# Designing a minibinder against ribosome hibernation promoting factor

The target is ribosome hibernation promoting factor from an unclassified Lentisphaerota bacterium, possibly one domain of the protein.

Target sequence: MEVIISGRHLDIDDALREYIQEKLARLEDEYPKLTTARVVLEFERSWRVVEAHIHGKHLTLDATAKSRDFAASVDSVIDKLERQLRKHLERIQEHRLSGREQNIVNPPEEPVEDDDFEDDFELEELEEEVVETAE

Starting binder: SPEEEARRRRRADEMLRLARRSIRRNPGQPERTYRQFHNLFGGGSPDIEAYLRERFEAIVAAL

This is the structural model for those sequences.
Amino acid sequence: MEVIISGRHLDIDDALREYIQEKLARLEDEYPKLTTARVVLEFERSWRVVEAHIHGKHLTLDATAKSRDFAASVDSVIDKLERQLRKHLERIQEHRLSGREQNIVNPPEEPVEDDDFEDDFELEELEEEVVETAE
Amino acid sequence: SPEEEARRRRRADEMLRLARRSIRRNPGQPERTYRQFHNLFGGGSPDIEAYLRERFEAIVAAL
């Protein structure tokens, strides 16, 4: 997997670079068909922001996290990517197991929206949309 | 809390594993390597700091 790590207005020391590379290498061990990873690090006031964009065969993953230190932000991004990968692999594996039964249901073309945040987003969006529509 | 202490311990162990690998790859400046990883992972409780220092000295002694 090709890994590109860049900082916006910051220098990335060897320890931070090795940490990110190690985490991405662990993801590649779980899904060897990953091809590229781009990681962008940035300060946002007091926050350490990490943004990752990963591509693989028939797969695109994006995640962002911020915290008070870059290692924690990297951990959060990797956790988000790993959850997306695991859901993707489980759908593929479920289709393979059903292959003897020939389940033709295709996986979603985009990353699966995570159910653990969907209720909060929909409630907030629905309230705003209903107010605008009622006018 | 016991869960937070366990998380900090796992984080310290991850730091040590990465630092050891980095030191073995480039053993000329083990103190510099330790400082970079320590800065990256942030500070811990006195117990965690003592654990980190003990394990780091063992890594260097094994070189």

All structures and binding effects described here are computed, and none is measured.

## Trial 1

F37->V, in the binder's second helix, is predicted to impair binding. The phenylalanine packs against target A15, whereas the valine variant cannot be placed on the target with confidence. Valine branches close to the backbone and is a poor helix former, which may matter more than its smaller size. The starting design remains the running best.

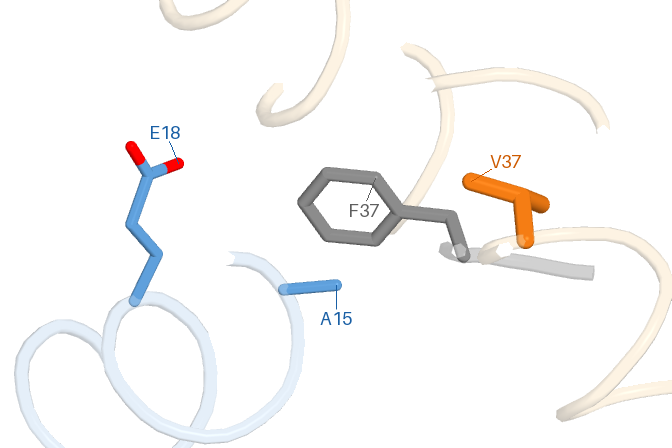
F37->V laid onto the earlier pose near target A15 and E18, with the old side chain gray, the new one orange and target residues blue. These views use one predicted model apiece and draw its polar contacts as dashes; the text follows the consensus of the predictions, so the two can differ.

## Trial 2

S22->L, in the binder's first helix, is predicted to improve binding. Serine only grazes target E18, while leucine packs against target D14, probably covering surface that the shorter, polar side chain leaves open. Elsewhere, binder Q36 gains a hydrogen bond to the backbone of target A15. Binder E14 loses its packing on target Y19 but also escapes the like charge of target D75. L22 is carried forward.

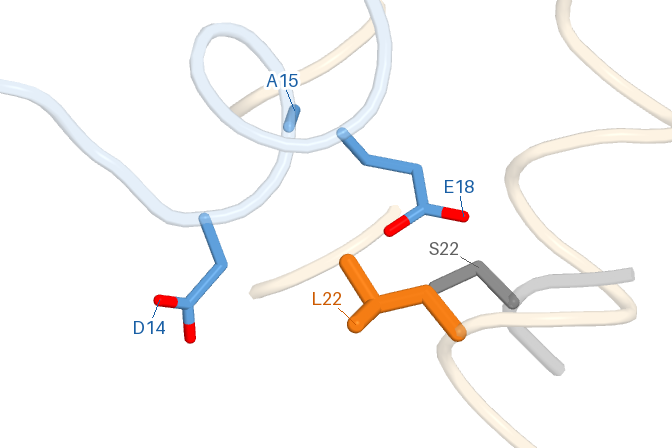
S22->L with target D14, A15 and E18.

## Trial 3

With R7->Y and I23->L together in the first helix, predicted binding is stronger. Neither position touches the target steadily before or after, so their own contacts do not explain the gain. The effect may be indirect: binder R11 gains a hydrogen bond to target Y19, and binder L40 now packs on target A15. Both mutations join the running best, with no way to divide the credit.

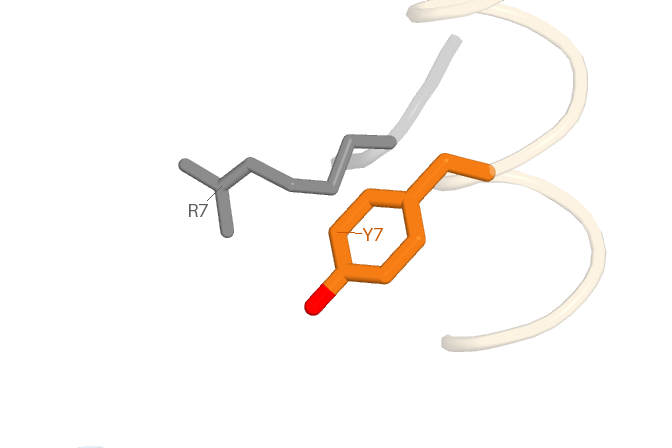
R7->Y, with no target residue close enough to be drawn.

## Trial 4

Q36->Y, in the second helix, is predicted to bind far worse. In the running best, this glutamine packs on target D13 and hydrogen-bonds to the backbone of target D14. With tyrosine, no reliable complex emerges. A rigid ring may fit poorly where a slender, flexible amide approaches the target's main chain. Q36 stays.

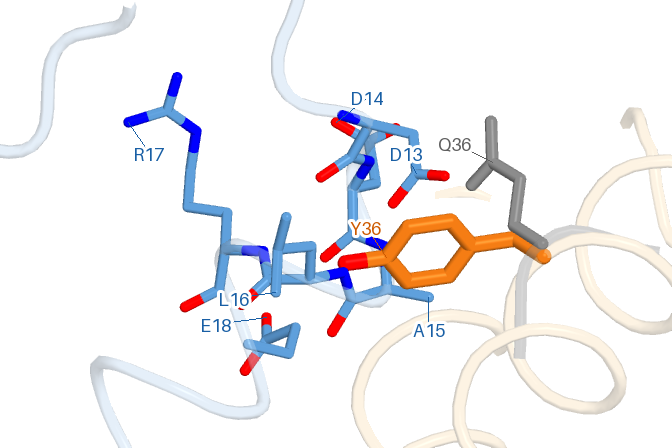
Q36->Y laid onto the earlier pose, with target D13, D14, A15, L16, R17 and E18.

## Trial 5

The first-helix pair R11->W and L18->K is far inferior by the score and is discarded. Binder R11 hydrogen-bonds to target Y19 and forms a salt bridge with target D75, while binder L18 packs on target E18, Y19 and E22. The variant's placement is uncertain. Tryptophan brings bulk and removes a charge, and lysine puts a charge into a packing position, so either could be responsible.

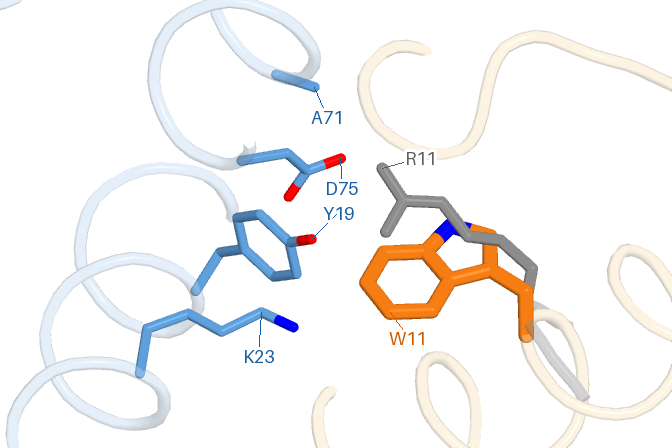
R11->W laid onto the earlier pose, with target Y19, K23, A71 and D75.

## Trial 6

Predicted binding is weaker with R11->G in the first helix and N26->D in the loop after it. Glycine gives up the arginine's links to target Y19 and D75, and it tends to loosen helices. The asparagine brushes target D14, whereas aspartate makes no steady contact, perhaps because like charges repel. The two effects cannot be separated, and neither mutation is kept.

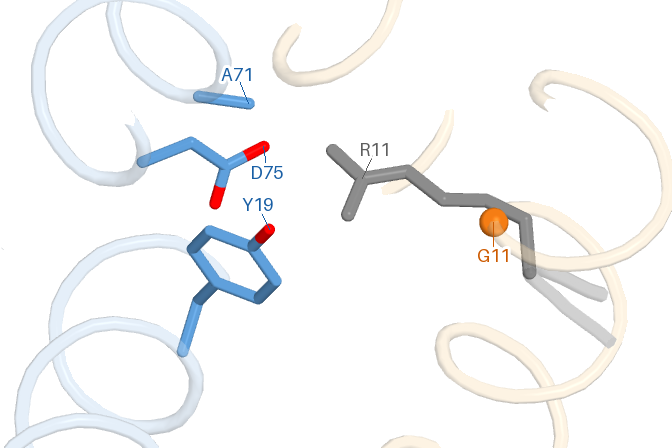
R11->G with target Y19, A71 and D75.

## Trial 7

L40->R, in the second helix, is predicted to impair binding severely. The leucine lies against target A15, L16, Y19 and A71, a largely nonpolar patch, and the arginine variant finds no convincing binding position. Burying a charge among these side chains is probably costly. The running best is unchanged.

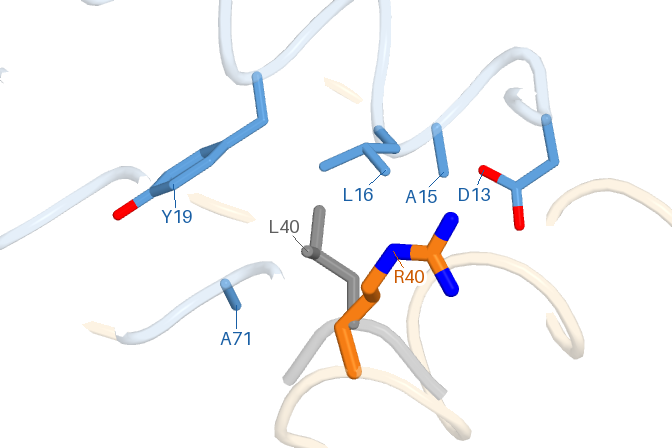
L40->R laid onto the earlier pose, with target D13, A15, L16, Y19 and A71.

## Trial 8

Combining R21->H in the first helix with Q36->H in the second makes predicted binding much weaker. Binder R21 forms salt bridges with target E18 and E22, which a shorter, mostly neutral histidine is unlikely to reproduce. Binder Q36 again trades its amide for a ring beside target D13 and D14. The modelled complex is too uncertain to show which change matters, and both are dropped.

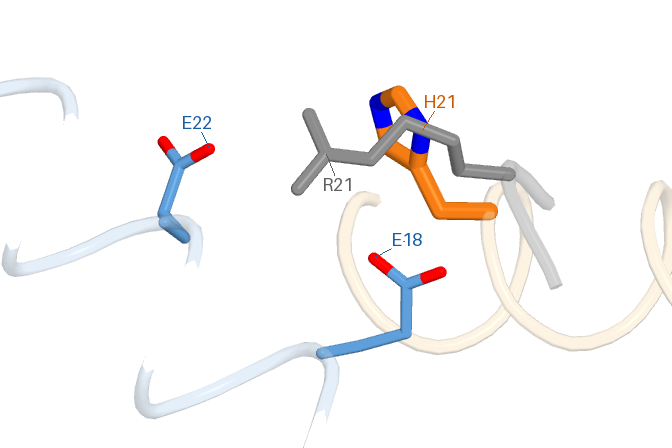
R21->H laid onto the earlier pose, with target E18 and E22.

## Trial 9

R11->H with R21->N, both in the first helix, leaves predicted binding about the same. Histidine packs on target Y19, replacing the arginine's hydrogen bond to that residue and its salt bridge to target D75. Asparagine keeps only a light touch on target E18, with no bridge to it or to target E22. These salt bridges therefore look dispensable, perhaps because water competes for exposed charges or because the new packing compensates. The running best keeps both arginines.

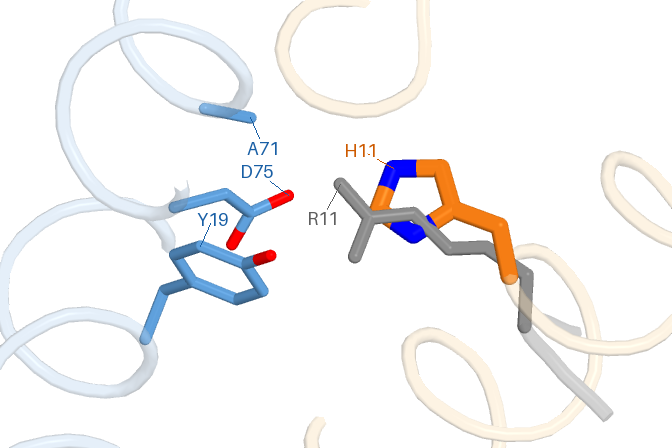
R11->H with target Y19, A71 and D75.

## Trial 10

A variant carrying R21->D and L40->Q is predicted to bind far worse and is set aside. Its arrangement on the target is unreliable. Aspartate puts a negative charge where arginine pairs with target E18 and E22, and glutamine brings a polar amide to the nonpolar patch under binder L40. Either mismatch could explain the decline.

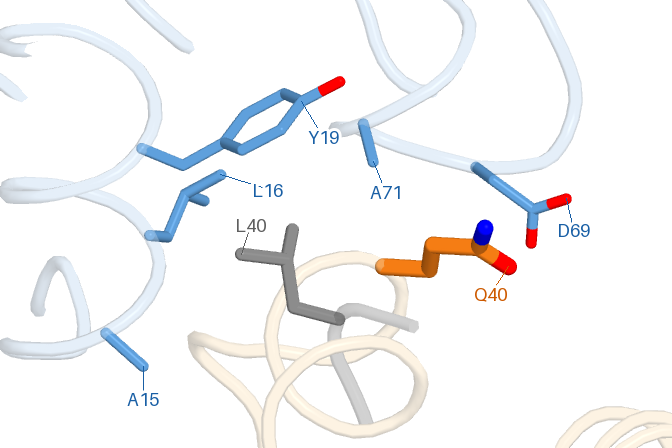
L40->Q with target A15, L16, Y19, D69 and A71.

## Trial 11

R11->S and Q36->S, one in each of the two helices, greatly weaken predicted binding. No dependable complex is found. Serine is probably too short to reach target Y19 and D75 from position 11, or to match the glutamine's fit against target D13 and D14. Trial 9 shows that R11 can be replaced, which casts some suspicion on Q36->S without isolating it. Neither is retained.

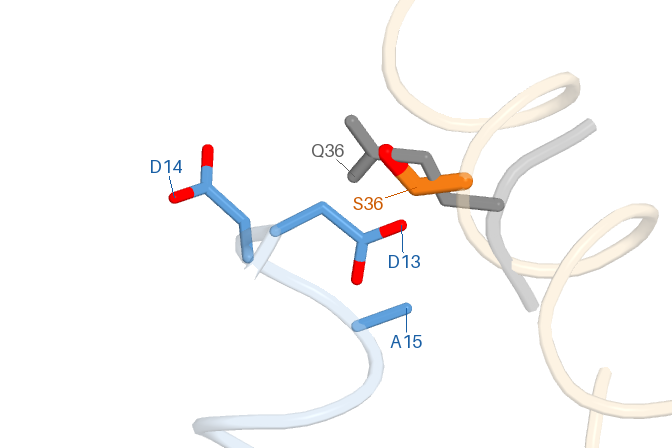
Q36->S with target D13, D14 and A15.

## Trial 12

F37->M, in the second helix, is about level with the running best by the score. Methionine makes only marginal contact with target A15, and binder L18 picks up packing there while losing it on target E22. Binder R17 loses both its salt bridge to target E22 and its unfavorable closeness to target R26. The aromatic ring appears unnecessary, but with no gain, F37 stays.

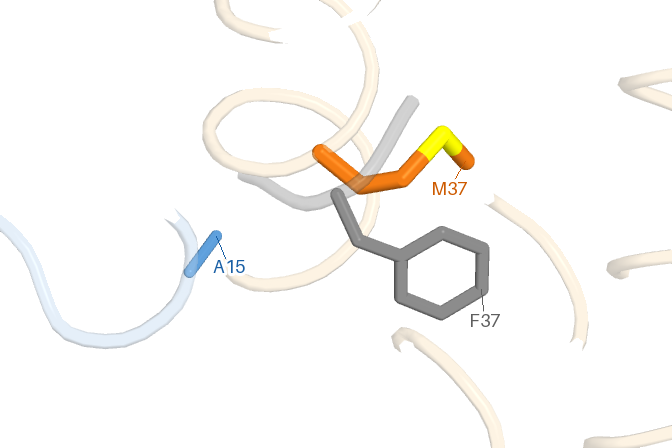
F37->M with target A15.

## Trial 13

Together, L22->E in the first helix and L40->M in the second are predicted to impair binding sharply. The model cannot settle on a complex. Glutamate replaces leucine's packing on target D14 with a charge likely to be repelled. Methionine remains nonpolar, but its flexible, unbranched chain may fit the patch around target L16 and Y19 differently. Neither can be blamed individually, and both leucines remain.

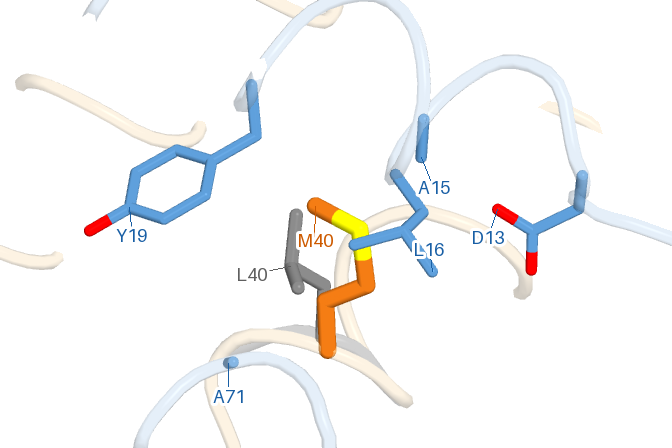
L40->M laid onto the earlier pose, with target D13, A15, L16, Y19 and A71.

## Trial 14

The second-helix pair Q36->H and L40->I is predicted to bind much worse and is not adopted. Histidine replaces the amide that reaches the backbone of target D14, while isoleucine shifts the branch point of the side chain facing target A15, L16, Y19 and A71. No trustworthy structure results, and this trial alone cannot distinguish their effects.

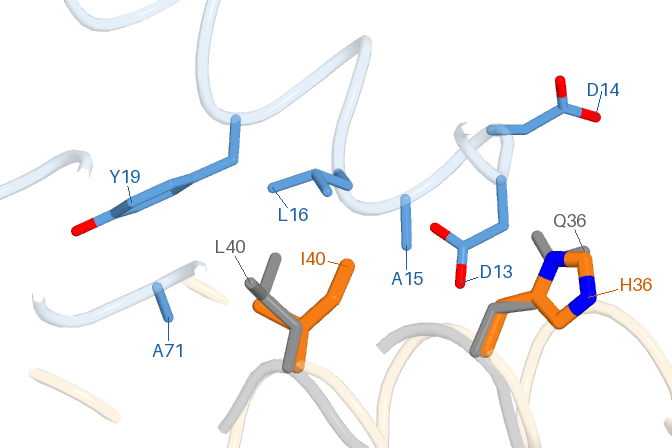
L40->I and Q36->H laid onto the earlier pose, with target D13, D14, A15, L16, Y19 and A71.

## Trial 15

L40->G on its own is far inferior by the score. It removes the side chain that covers target A15, L16, Y19 and A71, and the binder no longer docks convincingly. An unfilled patch and a less stable second helix are both plausible causes. L40 stays.

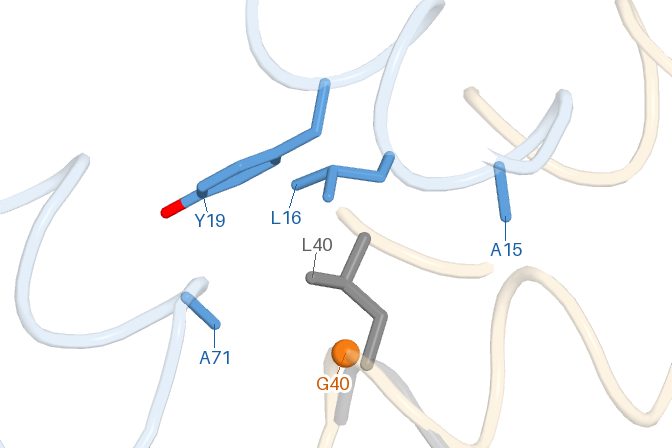
L40->G laid onto the earlier pose, with target A15, L16, Y19 and A71.

## Trial 16

L40->I on its own is predicted to improve binding. Isoleucine preserves the packing on target A15, L16, Y19 and A71, as suits a nonpolar residue of leucine's size. Binder R11 loses its salt bridge to target D75, and binder Q36 its hydrogen bond to the backbone of target D14, so the contacts offer no clear reason for the gain. The result does implicate Q36->H in the decline of trial 14. I40 enters the running best.

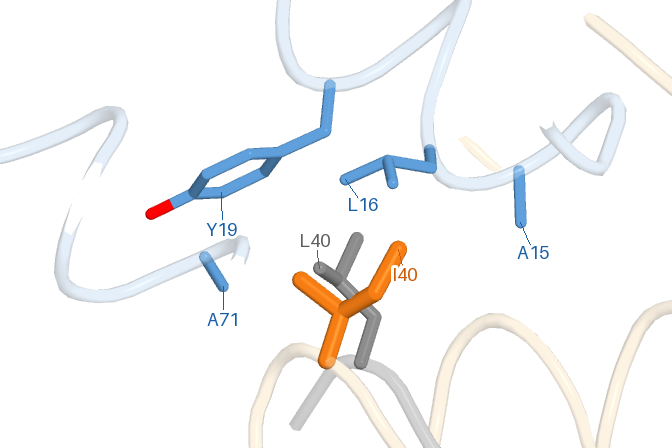
L40->I with target A15, L16, Y19 and A71.

## Trial 17

F37->A with I40->L, both in the second helix, is predicted to bind better. Phenylalanine packs on target A15 and E18, whereas alanine only skims target A15. The restored leucine keeps isoleucine's packing partners and adds target F70, and its backbone hydrogen-bonds to the backbone of target F70 and A71. Binder E14 takes over the hydrogen bond to target Y19 from binder R11, packs on that ring and loses a salt bridge to target R26. Binder R11 now pairs with target D69 and moves clear of target K23.

This design differs from that of trial 3 only by F37->A, which therefore helps when position 40 is leucine. A small, helix-favoring alanine may let the second helix settle closer to the target. Both mutations are kept.

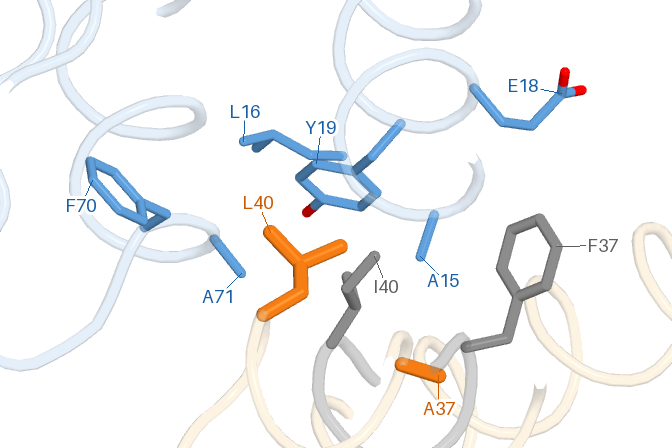
I40->L and F37->A with target A15, L16, E18, Y19, F70 and A71.

## The final design

The design from trial 17 is the overall best. It carries R7->Y, S22->L, I23->L and F37->A, has a confidently modelled interface, and is predicted to bind far better than the start.

Final binder: SPEEEAYRRRRADEMLRLARRLLRRNPGQPERTYRQAHNLFGGGSPDIEAYLRERFEAIVAAL

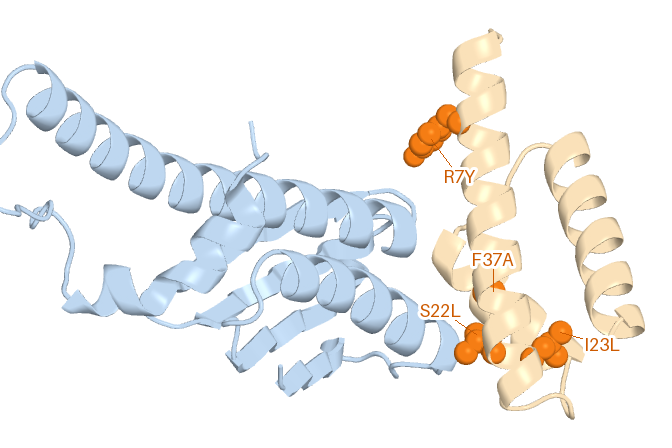
The whole final complex, with the target pale blue, the binder pale orange and side chains that differ from the start as orange spheres.

## What this target wants from a binder

The predictions favor a nonpolar core around target A15, L16, Y19, F70 and A71. Binder position 40 anchors it and does well with leucine or isoleucine, supported by binder F41 and L18. Leucine at binder position 22 extends the packing to target D14. At binder position 37, alanine is favored alongside L40, methionine is tolerated and valine is disfavored. Glutamine is preferred at binder position 36, beside target D13, since every variant replacing it fares far worse, although only tyrosine is tested alone.

Around this core, binder R21 and R25 meet target E18, with R21 also reaching target E22. Binder R11 pairs with target D69, and binder E14 with target K23 and Y19. The charges at positions 11 and 21 appear replaceable, so the predictions put packing ahead of salt bridges. They argue most clearly against arginine or glycine at binder position 40 and a bulky ring at 36. More tentatively, because the evidence comes from paired mutations, they disfavor lysine at 18 and acidic residues at 21, 22 or 26, which face the target's own acidic side chains.